# Designing a minibinder against an archaeal FixG domain protein

A tryptophan sits on a strand of our target, offering its broad ring to a binder amid a mix of hydrophobic and charged side chains. The target is an archaeal FixG C-terminal immunoglobulin-like domain-containing protein.

Here is its sequence: MLNPSTHFTPIRMAAYVRNEVEMEVIVRNEGSEERWVECDVSIPEAISLAPDRSLSKGRMRIGIALPREKISKKIKIYGGASSYPDTYAIRITIYGYGKDGTIAERYDLKSELRCERGGQD

And here is our starting binder, 67 residues long: DEDFDEDNYFSLPSPERMRRDLAIILEDMREVRAAGESPENAAARRRVRSWGKYYRKHARKLAAAAQ

Folding the sequences together gives this model.
């Protein structure tokens, strides 16, 4: 059974300026079976997964989690001129695949990213 | 949408972790290939092929960086 979580570094994004935060997606395999872990990430259009273009959705491989193992992956989320002050919802779907290549587990997460004027200062 | 370019926007696993995962992938690939192609293992074949391509690409990048 997979146990996913996230955290941001820094914990806030600066509004209206080019800047970035790093989200670490962490998955612990608390079960007895190996899982191949992927995720989908969805963010509001005011912020981006790419530094120089609008990109609101992405899919990535996190890793292969053996029983009792922790895996993680870091992604960057970018703000710019359109990043108004708000608490942004970051939606993450975690897929755990079994050895037969099918989805054995699925989890939906909502993480919140605070964006404010003068953030990160 | 296009495949998200994981290389440009995500951290890579540690070299030790990459090697461990690649070994698992390669062993699973041998098992799937030894069983032969069948509808029952099509999903498993697609998965090991996709992940194998990804990890070999990054293993080459890690080897170049460690020189």
């Amino acid at each position: 059974m997979l146990n996913p979580s996230t955290h941001f570094t820094p914990i806030r994004m600066a509004a209206y300026v080019r800047n970035e935060v790093e989200m670490e997606v962490i998955v612990r395999n608390e079960g007895s079976e190996e899982r191949w872990v992927e995720c989908d990430v969805s963010i509001p259009e005011a912020i981006s997964l790419a530094p120089d273009r609008s990109l609101s959705k992405g899919r990535m491989r996190i890793g292969i989690a053996l029983p009792r193992e922790k895996i993680s992956k870091k992604i960057k989320i970018y703000g710019g001129a359109s990043s108004y002050p708000d608490t942004y919802a970051i939606r993450i779907t975690i897929y755990g695949y079994g050895k037969d290549g099918t989805i054995a587990e699925r989890y939906d997460l909502k993480s919140e990213l605070r964006c404010e004027r003068g953030g990160q200062d | 949408d296009e495949d998200f370019d994981e290389d440009n926007y995500f951290s890579l696993p540690s070299p030790e972790r990459m090697r461990r995962d690649l070994a698992i992938i390669l062993e699973d690939m041998r098992e799937v290939r030894a069983a032969g192609e069948s509808p029952e293992n099509a999903a498993a074949r697609r998965r090991v092929r996709s992940w194998g391509k990804y990890y070999r690409k990054h293993a080459r990048k890690l080897a170049a960086a460690a020189q």

That tryptophan is target W36. The binder's two helices cover it and nearby target I64, while its N-terminal loop runs past target R59, M60 and R61. Every structure and binding verdict here comes from prediction, with nothing measured. Each variant is built on the current lead, initially our starting design, and judged against it.

## E2->I/R20->Q/D21->P/D28->E

In this binder, E2->I/R20->Q/D21->P/D28->E sharply reduces predicted binding. Binder E2, R20 and D28 originally form salt bridges, and R20 and D21 hydrogen-bond to the backbone of target I64. The variant cannot be placed reliably. Proline may disrupt the first helix, but we cannot separate it from the other edits.

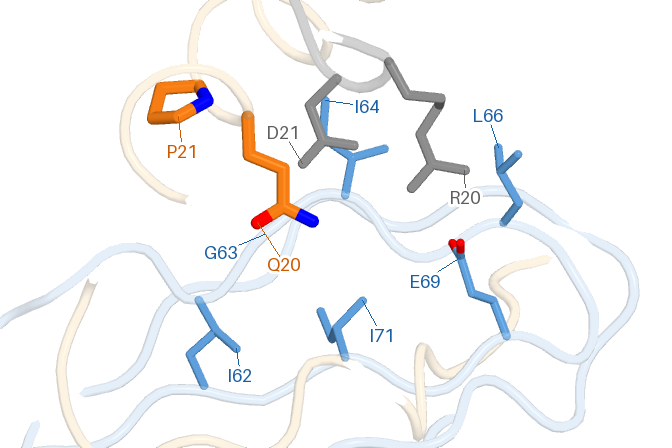
R20->Q/D21->P on the earlier pose near target I64, L66 and E69, with old side chains gray, new ones orange and target residues blue. Only one of the repeated predictions is pictured each time, with dashes for its possible hydrogen bonds; some don't hold up in repeat predictions, and the text doesn't count them.

## R17->V/W51->Q

R17->V/W51->Q is predicted to make a far looser binder. Binder W51 spans target W36, V37, E38, R61, G63 and I64, whereas glutamine reaches only W36. Valine gives up the salt bridge to target E69, and binder D21 loses its hydrogen bond. Both helices seem to lose their grip.

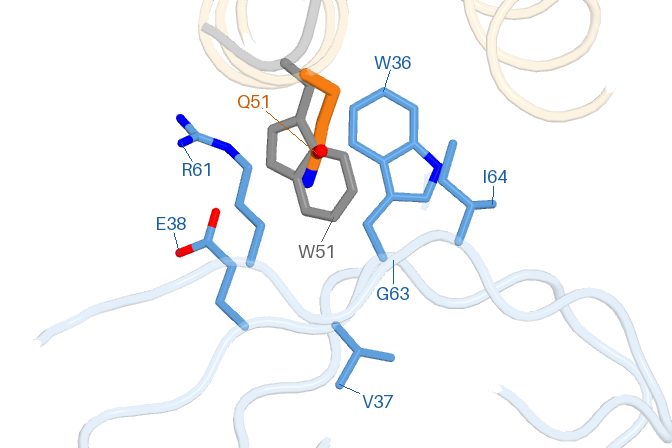
W51->Q beside target W36, E38, R61 and I64.

## F4->A/F10->M/S50->Q/W51->G

In the F4->A/F10->M/S50->Q/W51->G variant, modelled recognition of the target is much poorer, and no dependable arrangement emerges. We lose the rings that lie against target L49, M60 and W36, probably too much hydrophobic surface to surrender at once.

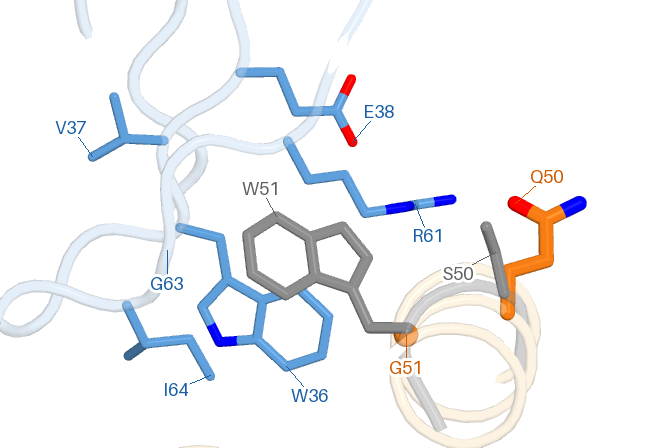
W51->G/S50->Q with target W36, E38 and R61.

## E6->K/Y9->A/Y55->E

E6->K/Y9->A/Y55->E leaves a much weaker predicted binder, of uncertain placement. Lysine reverses a charge that pairs with target K73, and alanine removes a ring resting on target A50 and P51. Either could hurt, as could the new charge at binder position 55, although its tyrosine only grazes the target.

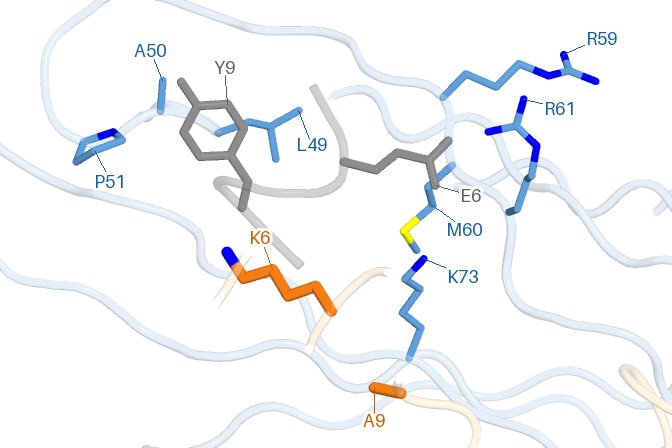
Y9->A/E6->K on the earlier pose, near target A50, P51, R61 and K73.

## E6->K/F10->W/R20->H/I24->A

Compared with the current lead, E6->K/F10->W/R20->H/I24->A produces looser computed binding. Binder K6 finds no lasting partner, and W10 fails to reproduce phenylalanine's fit against target M60 and I75. Histidine trades the salt bridge with target E69 for a hydrogen bond, while alanine falls short of target L66. These losses plausibly add up.

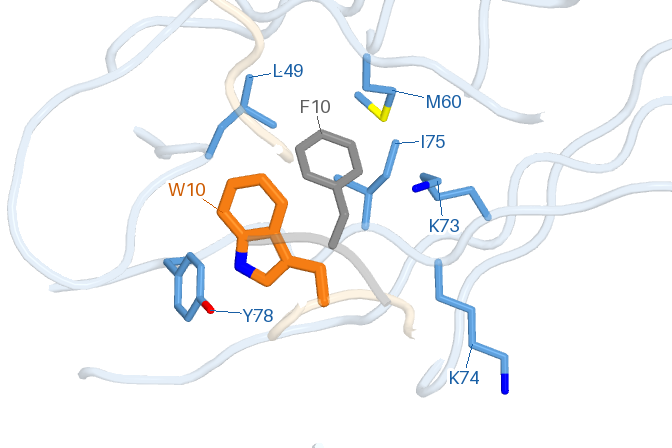
F10->W among target L49, M60, K74 and I75.

## D28->H/R47->L

Predicted affinity after D28->H/R47->L is improved. Binder D28 pairs with target K99 but also sits near the negative charge of target E34. Histidine removes that conflict, lies against target W36 and hydrogen-bonds to the K99 backbone. Leucine keeps arginine's contacts and adds target Y97. Less repulsion and better hydrophobic packing may both help, and this becomes the current lead.

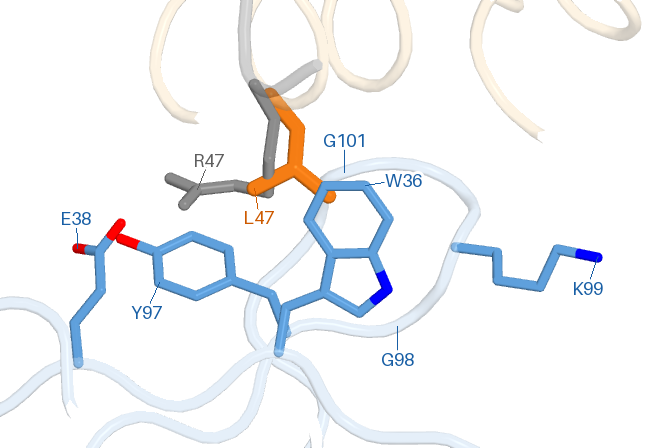
R47->L beside target W36, Y97 and G101.

## Y9->L/D21->Q

In this binder, Y9->L/D21->Q reduces expected binding. Glutamine preserves the hydrogen bond to target I64, but leucine loses tyrosine's seat on target A50 and P51. The binder shifts, and its R20 lets go of the target backbone. The missing ring is a plausible cause, though it is not tested alone.

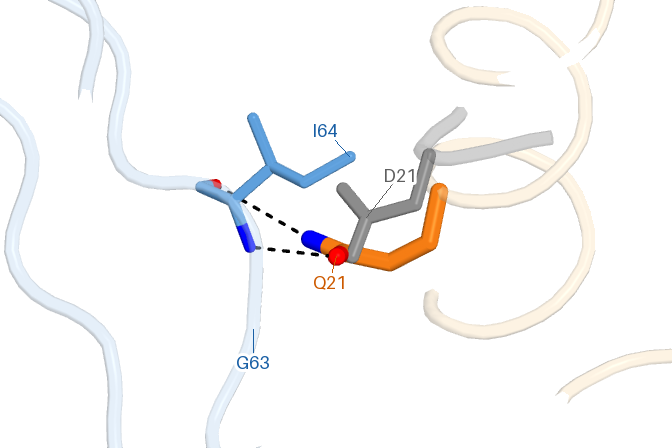
D21->Q next to target G63 and I64.

## D3->N/M18->V/I25->V/S50->G

D3->N/M18->V/I25->V/S50->G is predicted to make a tighter binder, and we carry all four edits forward. The local contacts hardly explain why. Binder N3 and V18 have little or no target contact, V25 keeps target W36 but loses I64, and binder G50 bonds to target R61 through its backbone. New hydrogen bonds elsewhere may contribute, from binder Y9 to target R53 and binder R17 to target I64.

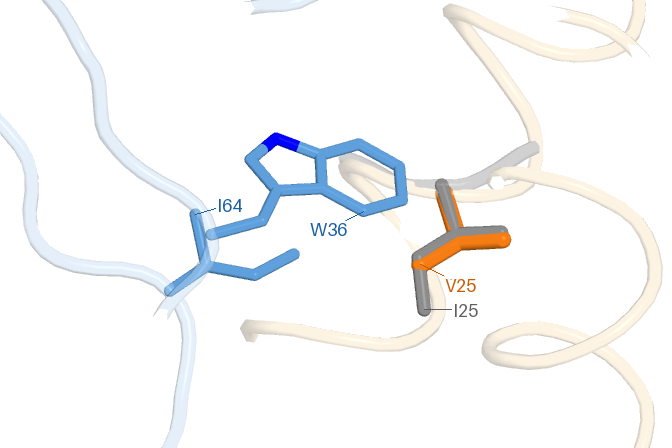
I25->V with target W36 and I64.

## Y9->W/L47->F

In the Y9->W/L47->F variant, computed recognition is poorer. Phenylalanine keeps leucine's partners, but tryptophan leaves target A50, P51, R53 and L55 and merely brushes the strand around K74. Binder E6 also loses its hold on target M60 and R61, suggesting that the trouble lies in the binder's loop.

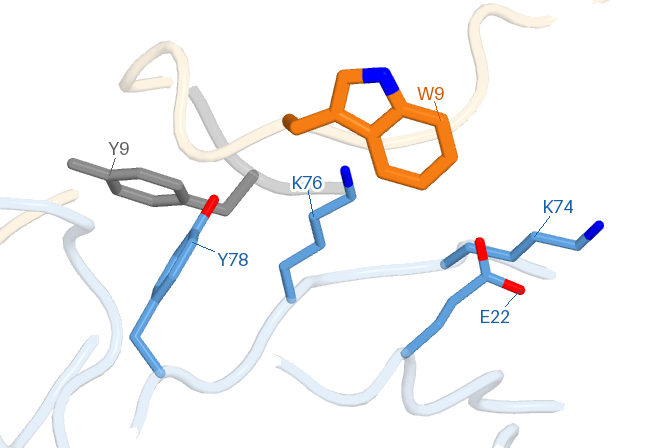
Y9->W near target K74, K76 and Y78, with the old binder laid onto the new pose.

## N3->D/F4->Y/D5->N/E6->D

N3->D/F4->Y/D5->N/E6->D leaves a binder predicted to be about equally good. Tyrosine adds a hydrogen bond to target E38, and binder N5 keeps the backbone pairing with target R59. The shorter binder D6 retains only its salt bridge to target R61. Gains and losses may cancel, and the current lead stays.

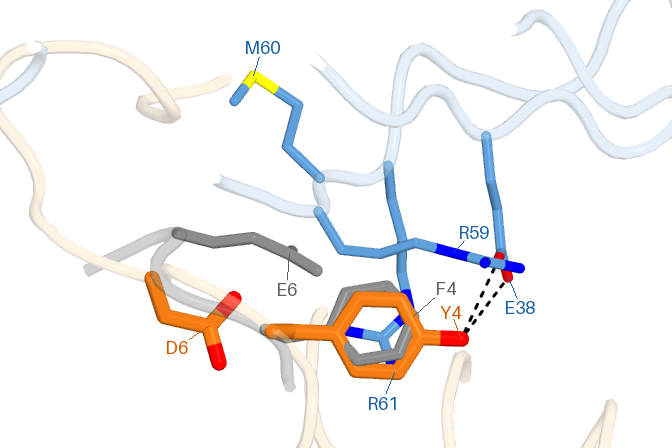
F4->Y/E6->D alongside target E38, R59, M60 and R61.

## E6->N/R17->Q/K61->R

Against the current lead, E6->N/R17->Q/K61->R produces tighter modelled binding and takes its place. Notice the handover: binder position 6 releases target R61, and binder D5 picks up both the salt bridge and the backbone hydrogen bond. Binder Q17 bonds to the backbone of target I62 instead of I64, while the binder's own R61 makes no sustained contact. The loop may be better seated, but no single edit earns the credit.

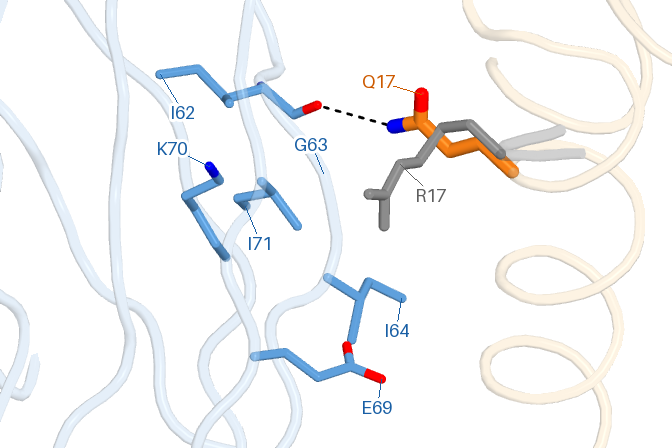
R17->Q near target I62, I64, E69 and I71.

## F4->L/R20->K/A44->K/Y54->E

Expected affinity after F4->L/R20->K/A44->K/Y54->E is reduced. Both lysines preserve the earlier contacts, and leucine moves toward target L49 and G58. Binder E54 drops the hydrogen bond to target K73 and forms a salt bridge with target R61, which binder D5 now loses. Perhaps the two acids compete for one arginine.

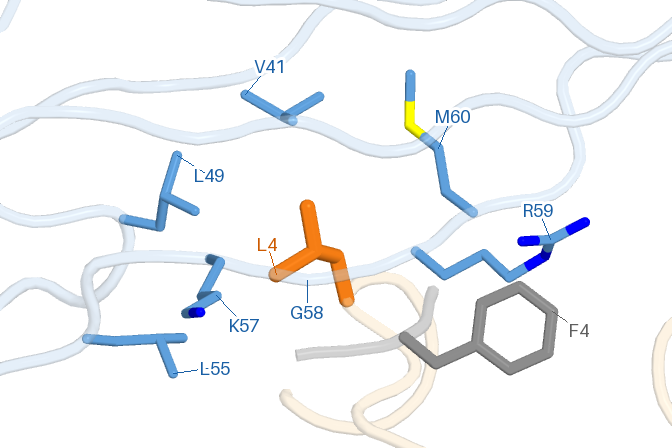
F4->L near target L49, G58, R59 and M60, with the old binder laid onto the new pose.

## F4->M/A43->L/W51->Q

In this binder, F4->M/A43->L/W51->Q greatly reduces predicted binding. Leucine still meets target G101, but methionine finds no stable contact and binder D5 releases target R61. Glutamine keeps the hydrogen bond to target E38 while losing V37, G63 and I64, which suggests that this bond cannot stand in for a ring.

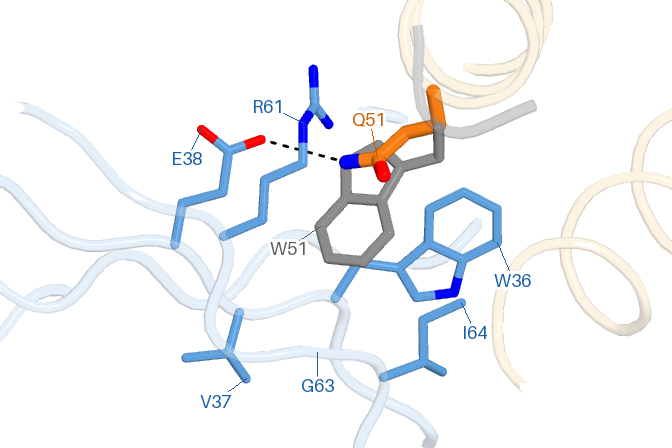
W51->Q among target W36, V37, E38 and R61.

## D21->M/H28->N/L47->S/Y54->D

D21->M/H28->N/L47->S/Y54->D is expected to make a far looser binder, with no trustworthy placement. Small polar groups replace side chains that cover target W36, Y97 and R61, and methionine's side chain cannot match aspartate's hydrogen bond to target I64. Any of these could contribute.

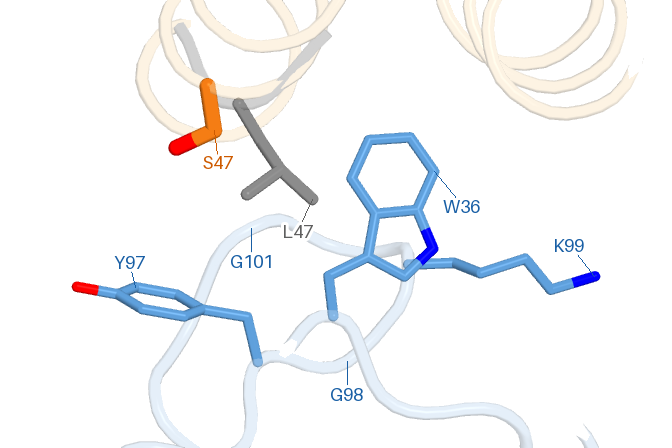
L47->S on the earlier pose, beside target W36, Y97 and G101.

## M29->L/V48->A

In the M29->L/V48->A variant, modelled recognition is essentially intact. Binder position 29 makes no regular target contact either way, and alanine only skims target W36, where valine rests against it. That contact appears dispensable, but without a gain we keep the current lead.

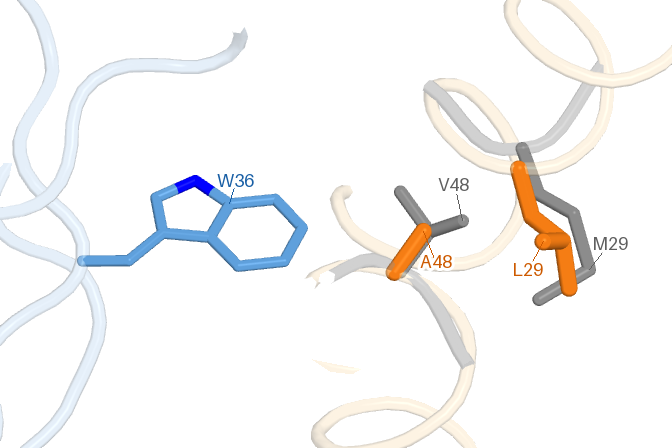
V48->A/M29->L with target W36.

## Y9->M/F10->S/W51->F/Y54->W

Y9->M/F10->S/W51->F/Y54->W leaves a weaker predicted binder. The new helix rings keep most of the packing but lose hydrogen bonds to target E38 and K73. In the loop, methionine and serine make only glancing contacts where aromatics had been seated, so we cannot blame binder F51 alone.

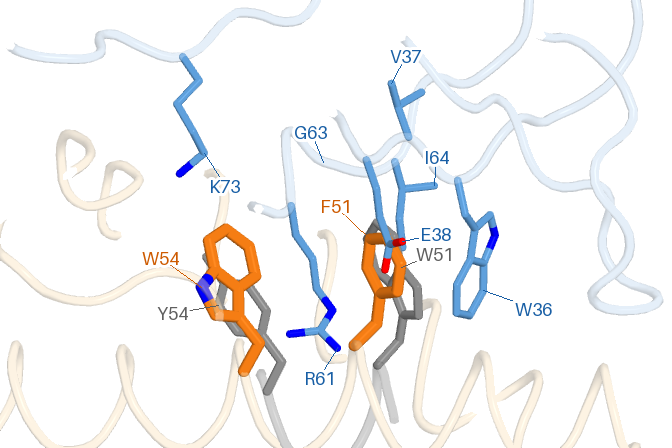
W51->F/Y54->W near target W36, E38, R61 and K73.

## N3->D/H28->M

Compared with the current lead, N3->D/H28->M produces roughly equivalent computed binding and is not kept. Aspartate adds a salt bridge to target R53. Methionine loses the hydrogen bond to target E34 but still covers W36 and K99, so packing may suffice here.

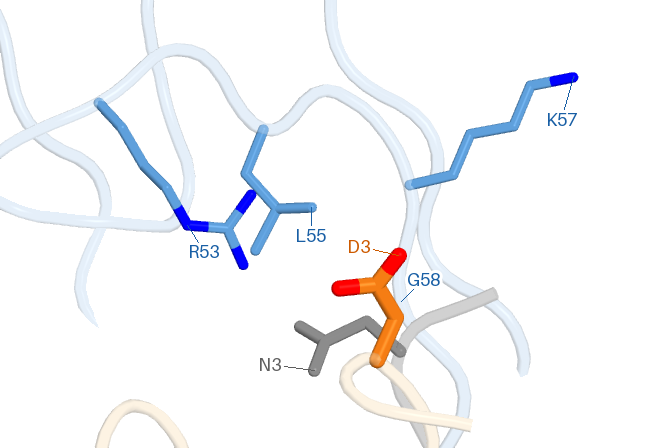
N3->D beside target R53, L55, K57 and G58.

## Q17->R/H28->R/W51->Y

Predicted affinity after Q17->R/H28->R/W51->Y is about unchanged, so the current lead stands. Tyrosine covers much of tryptophan's patch and hydrogen-bonds to target E38 and the V37 backbone, so another polar aromatic seems acceptable. Binder R28 keeps target W36 and K99, while binder R17 exchanges a hydrogen bond for contact with target I71.

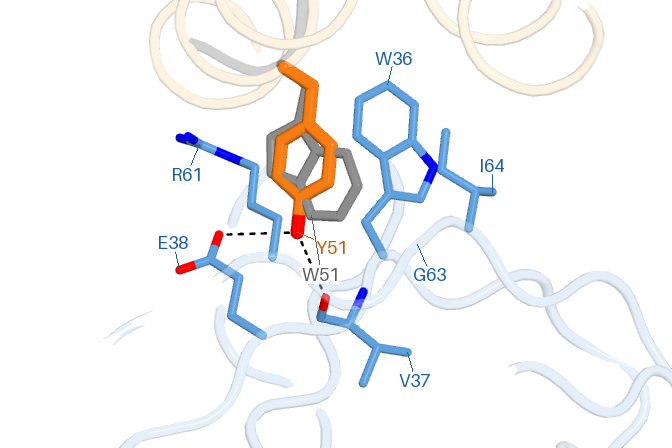
W51->Y among target W36, V37, E38 and I64.

## Q17->Y/A44->G/L47->K/W51->K

In this binder, Q17->Y/A44->G/L47->K/W51->K severely reduces modelled binding, and the complex cannot be predicted with confidence. Lysines replace the leucine and tryptophan lying against target W36. Burying those charges is probably costly, and glycine may also loosen the second helix.

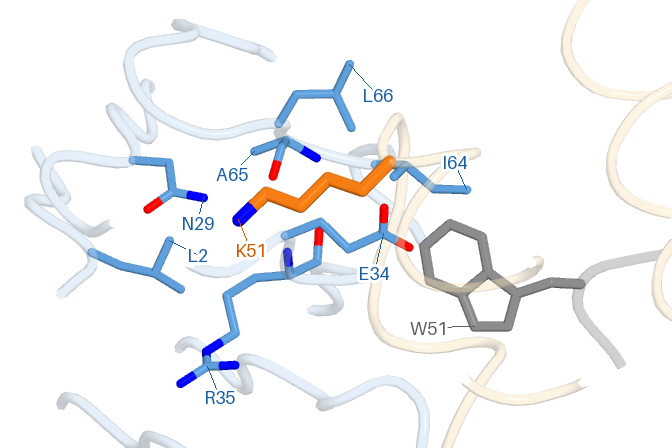
W51->K on the earlier pose, with target E34, R35, I64 and L66.

## The edits carried forward

Our overall best design combines D28->H/R47->L, D3->N/M18->V/I25->V/S50->G and E6->N/R17->Q/K61->R. It is predicted to bind far better than the start, with a confidently modelled interface.

Here is its sequence: DENFDNDNYFSLPSPEQVRRDLAIVLEHMREVRAAGESPENAAARRLVRGWGKYYRKHARRLAAAAQ

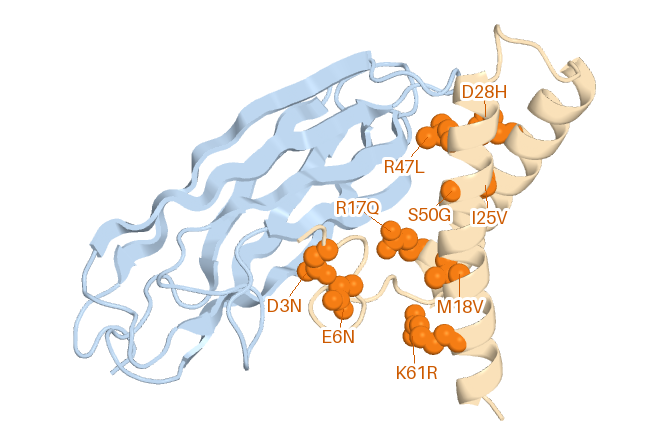
The whole final complex, with the target pale blue, the binder pale orange and side chains that differ from the start as orange spheres.

## What this target wants from a binder

Because the edits come in groups, these preferences are inferences. Between target W36, E38 and I64, the predictions favor an aromatic that can donate a hydrogen bond, tryptophan or tyrosine, at binder position 51. They favor a hydrophobic side chain such as leucine at binder 47, against target W36 and Y97. At binder 28, histidine, methionine or arginine can cover target W36 and K99 without placing an acid beside E34.

The favored binder also keeps R20 and D21 bonded to the backbone of target I64, and Y54 against target R61. Its loop offers phenylalanine or tyrosine at position 4, tyrosine at 9, phenylalanine at 10, and an acid at 5 or 6 to pair with target R61.

What should we avoid? The predictions disfavor designs that put proline in the first helix, small polar or acidic residues at binder 47 and 54 respectively, or lysine at binder 6. They also disfavor removing the loop's rings or enlarging those at 9 and 10 to tryptophan. Above all, they favor keeping a ring at binder 51, since every variant without one is predicted to bind far worse.